Researcher: The target is a FeoA domain protein from Clostridia: MEKRKVLSKVEIGNLGKVLDINCEGDDRRRFLDLGVVKGTKIKPVLISPLGDPRAYEIRGSIIAFRKEDADKIEVFEV

The starting nanobody is: QLQLVESGGGLVQPGGSLRLSCEASGFTFSSNAFGWYRQAPGKQRELVAFILPDGTAFYADSVKGRFTISRDNAKNTVYLQMNSLRPEDTAIYYCATFAKPPDLDHYKLVYWGKGTPVTVSS

Structure prediction before any mutation:
Amino acid sequence: MEKRKVLSKVEIGNLGKVLDINCEGDDRRRFLDLGVVKGTKIKPVLISPLGDPRAYEIRGSIIAFRKEDADKIEVFEV
Amino acid sequence: QLQLVESGGGLVQPGGSLRLSCEASGFTFSSNAFGWYRQAPGKQRELVAFILPDGTAFYADSVKGRFTISRDNAKNTVYLQMNSLRPEDTAIYYCATFAKPPDLDHYKLVYWGKGTPVTVSS
Repeated sequence: MEKRKVLSKVEIGNLGKVLDINCEGDDRRRFLDLGVVKGTKIKPVLISPLGDPRAYEIRGSIIAFRKEDADKIEVFEV
Repeated sequence: QLQLVESGGGLVQPGGSLRLSCEASGFTFSSNAFGWYRQAPGKQRELVAFILPDGTAFYADSVKGRFTISRDNAKNTVYLQMNSLRPEDTAIYYCATFAKPPDLDHYKLVYWGKGTPVTVSS
């Protein structure tokens, strides 16, 4: 199974370790402010009733990402 | 003093329902997010439901469609309606509150209560 994927494809409960952030400008700054950098561990933990957005755990915090934002983050699924 | 007091737990047969309540005090309820964690014997604590200040709710796959989290800002209370209960739902359920730091858009865990036990037994 492919372990290298975008964050939106990580299964609920599995850990993704950030490899790259595929965006520029204000979006990139927002991810950096959230602590999303190479090596950061992110775990999808909850899902909304319609399937999107999903809630992610990052360094003890919870944030919701829509698929379009999660697609910008490339991870290695553990 | 910040407090979260859970109630409504108990013993119920499989297929039954329970409604958990979490009464909050000592902080601005309406600006916080809330979650329900559960911990079964010998297992790690897991977040099963989460609700934002605007009422947007999120669920773990294991409870989606069976559990509903809601909030009543007028009563400073968060609820977890648990339907179609199964033996694997047996756990101590903890209410937790999360605050959003200024200038950030994520919620950090601030506090959780002492929990209310739920036993689902055939």

Modeller: All structures and binding changes here are computed predictions, with no measurement to confirm them.

Researcher: What does Leu104Arg/Tyr107Trp, in the binder's CDR3, do in the first round?

Modeller: Predicted binding is improved, and this becomes the parent sequence. Trp107 keeps tyrosine's backbone hydrogen bond to target Ile62 and adds packing against it, while residue 104 only grazes target Asp33 before and after. The larger ring plausibly helps, but neither mutation is tested alone.

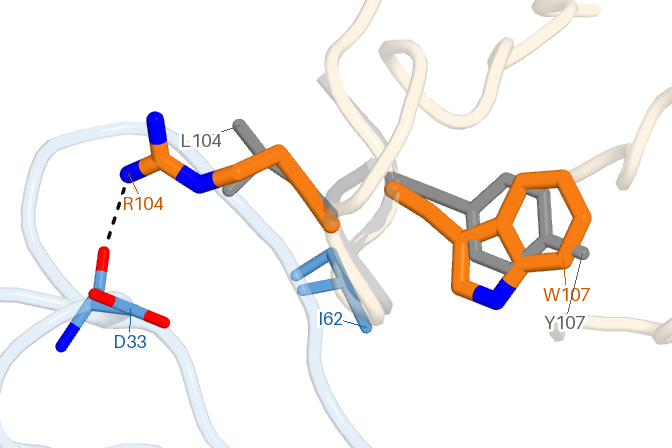
Leu104Arg/Tyr107Trp near target Asp33 and Ile62, with old side chains gray, new ones orange and target residues blue. These views use one predicted model apiece and draw its polar contacts as dashes; a bond that most other predictions lack is treated as absent in the text.

Researcher: What about Phe58Tyr/Asp105Arg?

Modeller: Predicted binding is greatly reduced. In CDR2, Tyr58 keeps most of phenylalanine's contacts but loses target Arg54. In CDR3, Asp105 forms a salt bridge with target Arg30, and arginine puts like charges together instead. Repulsion is a likely cost, though both mutations may contribute.

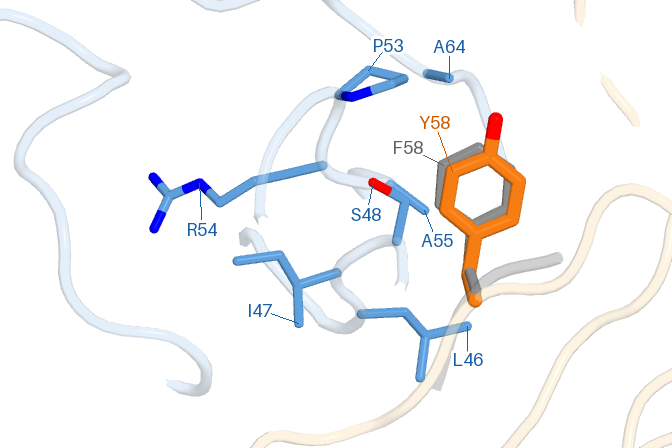
Phe58Tyr among target Leu46, Ile47, Pro53 and Arg54.

Researcher: How does His106Thr/Trp107Ile fare?

Modeller: It sharply reduces predicted binding. Thr106 retains histidine's contacts with target Leu34 and Ser61 but not Ile63. Ile107 keeps the backbone bond to target Ile62 without packing against it. The smaller side chains seem to cover this patch less well, but their effects cannot be separated.

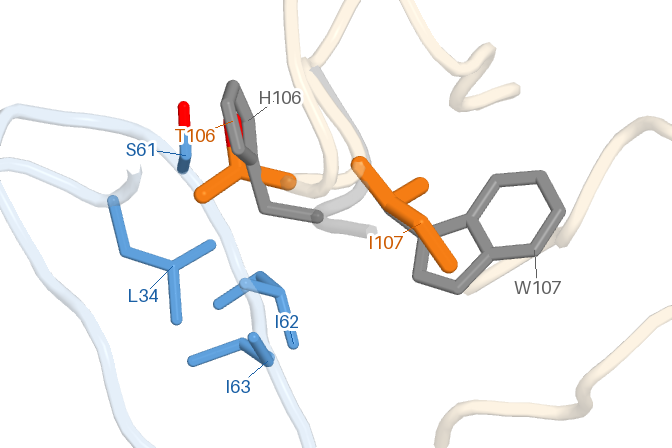
His106Thr/Trp107Ile beside target Leu34, Ser61, Ile62 and Ile63.

Researcher: And Trp107Val alone?

Modeller: Predicted binding is reduced. Valine still touches target Ile62 and keeps the backbone bond, but binder Leu47 loses contact with Ile62, and binder Asp105 stops packing against target Arg30. Tryptophan's bulk may support the surrounding interface.

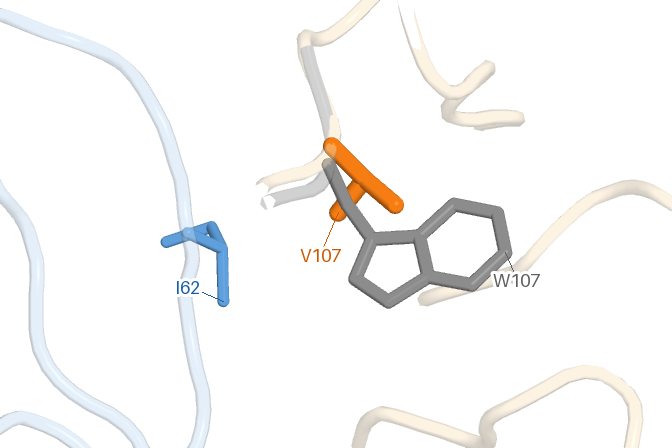
Trp107Val next to target Ile62.

Researcher: What happens with Tyr59Val in CDR2?

Modeller: This reduces predicted binding. The backbone hydrogen bond to target Ile47 survives, but the contact with target Pro49 goes, and binder Lys64 loses touch with both. Aromatic rings often stack well on proline, and valine is probably too short to substitute.

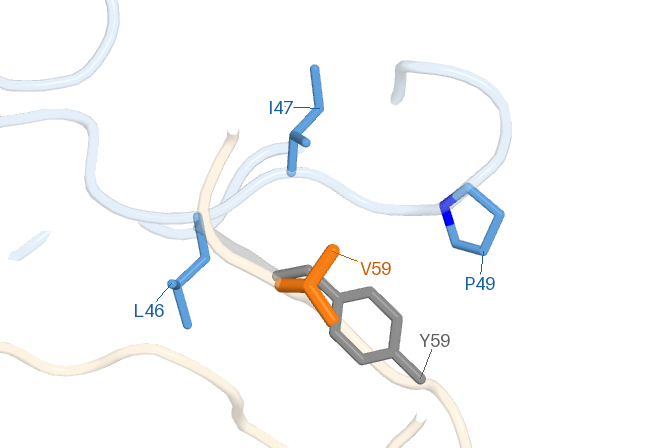
Tyr59Val with target Leu46, Ile47 and Pro49.

Researcher: What does the round with Phe58Ile/His106Ser give?

Modeller: A large reduction in predicted binding. In the parent sequence, Phe58 lies against target Leu46, Ile47, Ser48, Pro53, Arg54, Ala55 and Ala64, while His106 meets target Leu34, Ser61 and Ile63. The variant cannot be placed reliably on the target, so contacts cannot tell us which mutation is responsible.

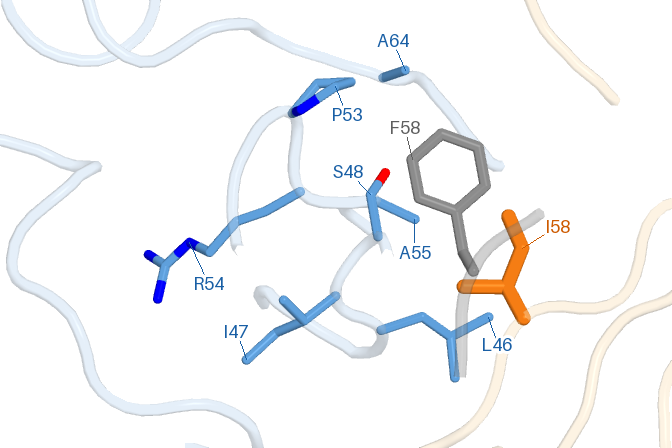
Phe58Ile with target Leu46, Ile47, Pro53 and Ala64.

Researcher: How about His106Phe?

Modeller: Predicted binding is essentially unchanged, so the parent sequence stays. Phenylalanine keeps the contacts with target Leu34 and Ser61 and gives up Ile63. A more hydrophobic ring apparently offers no advantage here.

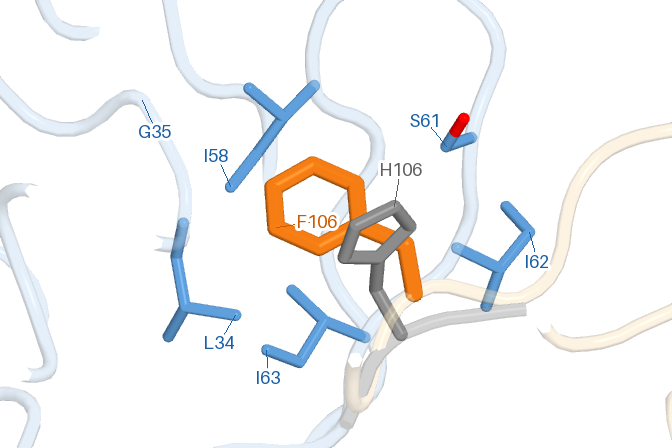
His106Phe near target Leu34, Ser61 and Ile63.

Researcher: What does Phe58Val do?

Modeller: Predicted binding is strongly reduced, and no trustworthy bound arrangement emerges. Valine is hydrophobic but probably cannot span the broad target patch that phenylalanine covers, from Leu46 across to Ala64.

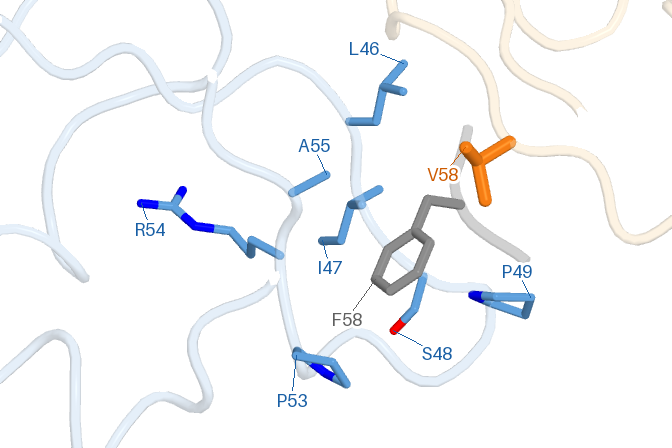
Phe58Val with target Leu46, Ile47, Pro53 and Ala55.

Researcher: And Phe58Thr?

Modeller: It greatly reduces predicted binding, leaving the complex too uncertain to assign new contacts. Threonine is about valine's size and carries a hydroxyl, so it likely suits this largely nonpolar patch in neither reach nor chemistry.

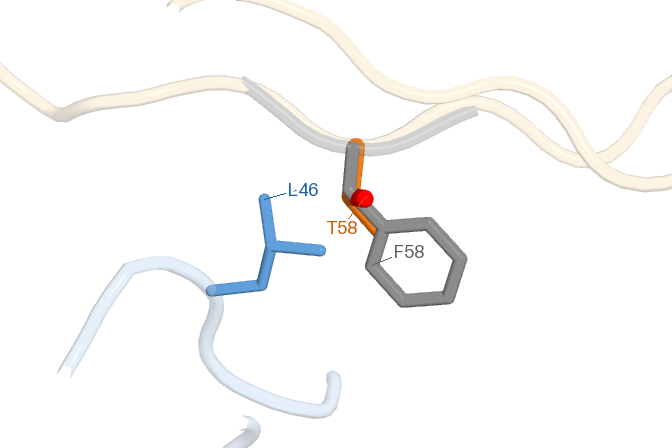
Phe58Thr near target Leu46, with the old binder laid onto the new pose.

Researcher: What about His106Ser by itself?

Modeller: Predicted binding is improved, and Ser106 joins the parent sequence. Serine touches target Ile63 but gives up Leu34 and Ser61, so the contacts do not explain the gain. The result does suggest that Phe58Ile was the damaging half of the earlier pair.

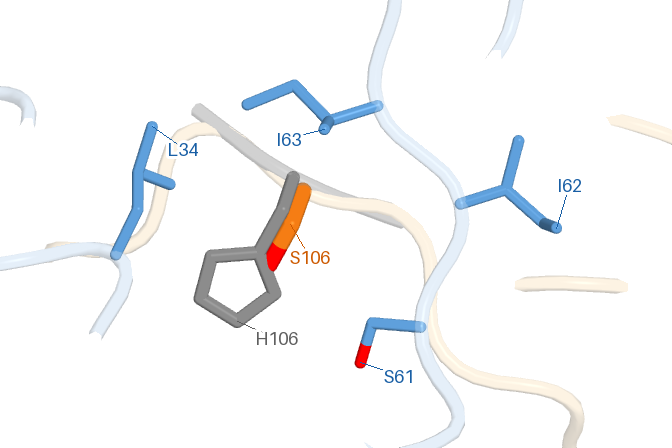
His106Ser beside target Leu34, Ser61 and Ile63.

Researcher: How does Phe50Leu, in CDR2, compare?

Modeller: It leaves predicted binding about unchanged and is not kept. Phe50 rests against target Leu46 and Ile62, whereas leucine reaches only Leu46. Binder Phe98 also loses its contact with Ile62. This position seems to tolerate a smaller hydrophobic residue.

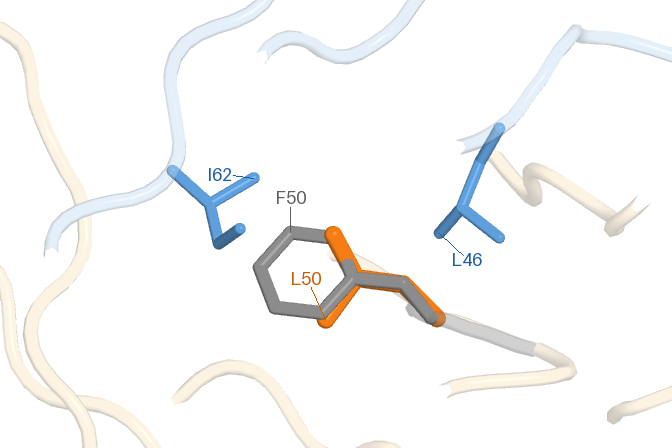
Phe50Leu with target Leu46 and Ile62.

Researcher: What comes of Tyr59Trp?

Modeller: Reduced predicted binding. Tryptophan preserves both the backbone bond to target Ile47 and the packing against Pro49. Elsewhere, binder Lys64 loses contact with target Ile47, and binder Arg104 loses a hydrogen bond that it makes to the backbone of target Asp33 in the current parent sequence. The larger ring may shift how the binder sits.

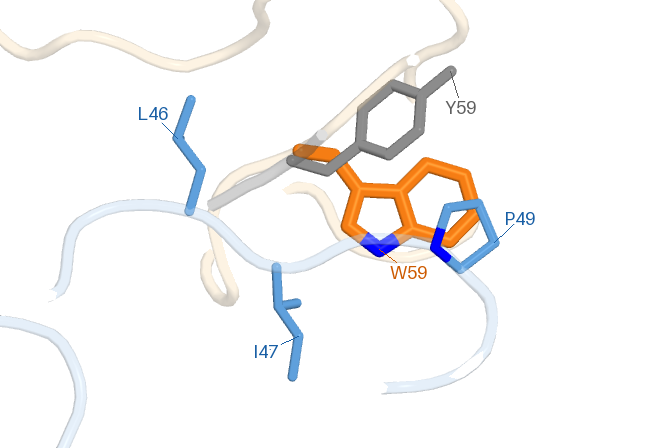
Tyr59Trp alongside target Leu46, Ile47 and Pro49.

Researcher: And the round with Phe58Pro?

Modeller: Predicted binding is severely reduced, with no dependable model of the complex. Proline removes the aromatic ring and constrains the backbone, which might also disturb the neighbouring bond between binder Tyr59 and target Ile47.

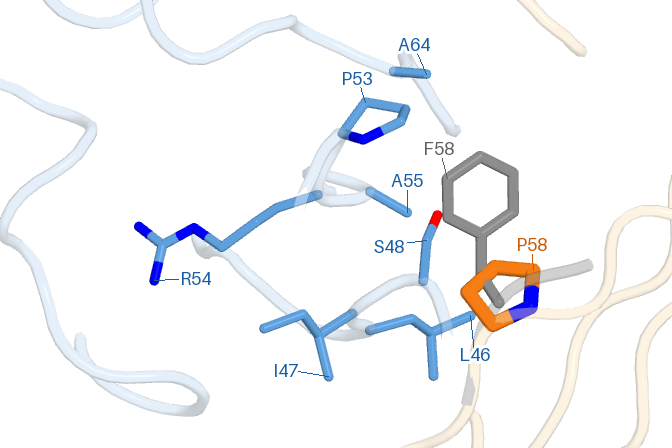
Phe58Pro with target Leu46, Ile47, Pro53 and Ala64.

Researcher: What does Phe58Tyr do on its own?

Modeller: Predicted binding is reduced, though less than with the nonaromatic replacements. The ring keeps its target contacts except Arg54, and binder Lys64 loses target Ile47. The added hydroxyl may be awkward to accommodate. The larger loss with Phe58Tyr/Asp105Arg suggests that the charge reversal carried its own cost, although the parent sequence differed.

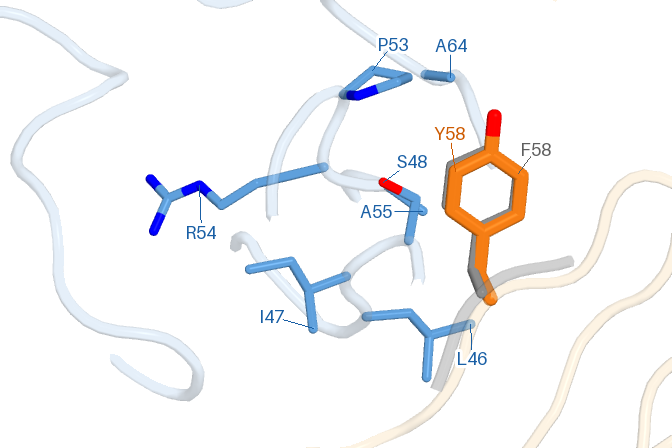
Phe58Tyr against target Leu46, Pro53, Arg54 and Ala55.

Researcher: How does Asp105Phe fare?

Modeller: It reduces predicted binding. Phenylalanine lies against Arg30 and Leu34 on the target's helix, but the salt bridge to Arg30 is gone. Nonpolar contact apparently does not make up for the charge pairing.

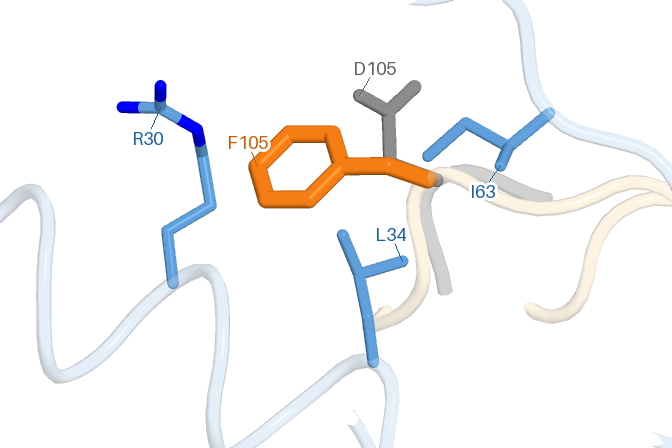
Asp105Phe near target Arg30, Leu34 and Ile63.

Researcher: What about Thr56Leu/Ser106Asn?

Modeller: Predicted binding is improved, and both mutations enter the parent sequence. In CDR2, Thr56 has no consistent target contact, whereas leucine reaches target Pro53. Asn106 trades serine's contact with target Ile63 for Leu34 and Ser61, and hydrogen bonds to Ser61. The added nonpolar contact, the new bond or both could account for the gain.

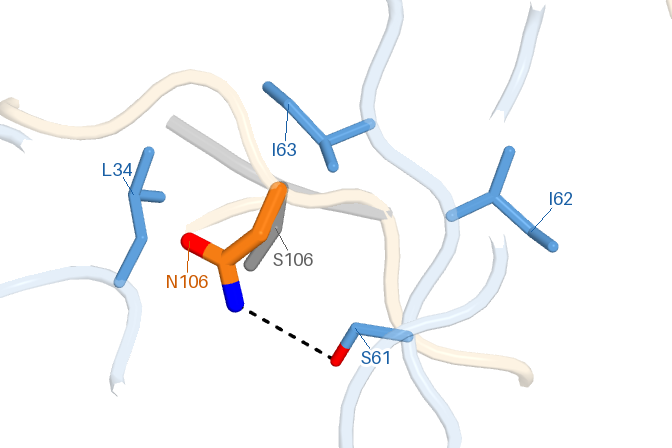
Ser106Asn beside target Leu34, Ser61 and Ile63.

Researcher: What happens with Phe98Ile/Lys108Phe in CDR3?

Modeller: Predicted binding is greatly reduced. In the parent sequence, Phe98 sits against target Ile62, and Lys108 only brushes target Ser61. The variant's placement is too uncertain to describe. Losing the ring at 98 or the charge at 108 might alter the loop, but neither can be singled out.

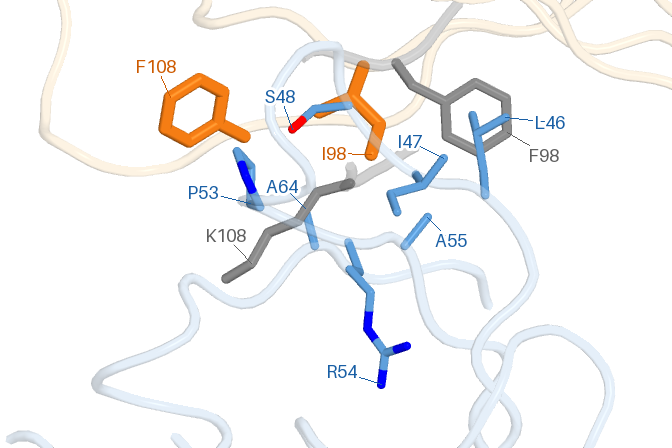
Phe98Ile/Lys108Phe with target Leu46, Ile47 and Pro53, the old binder laid onto the new pose.

Researcher: Which design is best overall?

Modeller: The one carrying Thr56Leu/Leu104Arg/His106Asn/Tyr107Trp, whose predicted binding is greatly improved over the start and whose interface is modelled with confidence: QLQLVESGGGLVQPGGSLRLSCEASGFTFSSNAFGWYRQAPGKQRELVAFILPDGLAFYADSVKGRFTISRDNAKNTVYLQMNSLRPEDTAIYYCATFAKPPDRDNWKLVYWGKGTPVTVSS

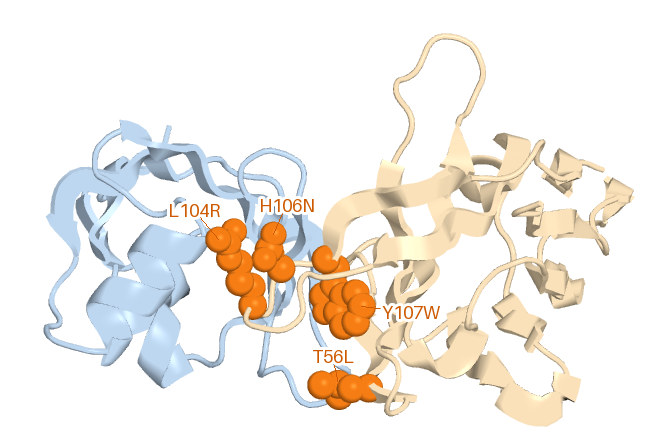
The final complex, with the target pale blue, the binder pale orange and side chains that differ from the start as orange spheres.

Researcher: What does this target want from a binder?

Modeller: The predictions favor hydrophobic cover over the target's strands around Leu46 and Ile62, together with backbone hydrogen bonds from binder residues 59 and 107 to target Ile47 and Ile62. Binder position 58 is the most demanding of those explored: phenylalanine does best, tyrosine falls short, and valine, threonine and proline are very costly. Tyrosine at 59 is preferred to both valine and tryptophan. Tryptophan suits 107 better than a small branched residue, while 50 accepts phenylalanine or leucine. Leu56, Phe98 and Arg104 are reasonable to keep, though the evidence for each comes only from paired mutations.

Toward the target's helix, the predictions favor aspartate at binder 105 to pair with target Arg30, and a compact polar residue such as serine or asparagine at binder 106. They argue against removing the rings at 58, 59 or 107, and against a positive or aromatic side chain at 105.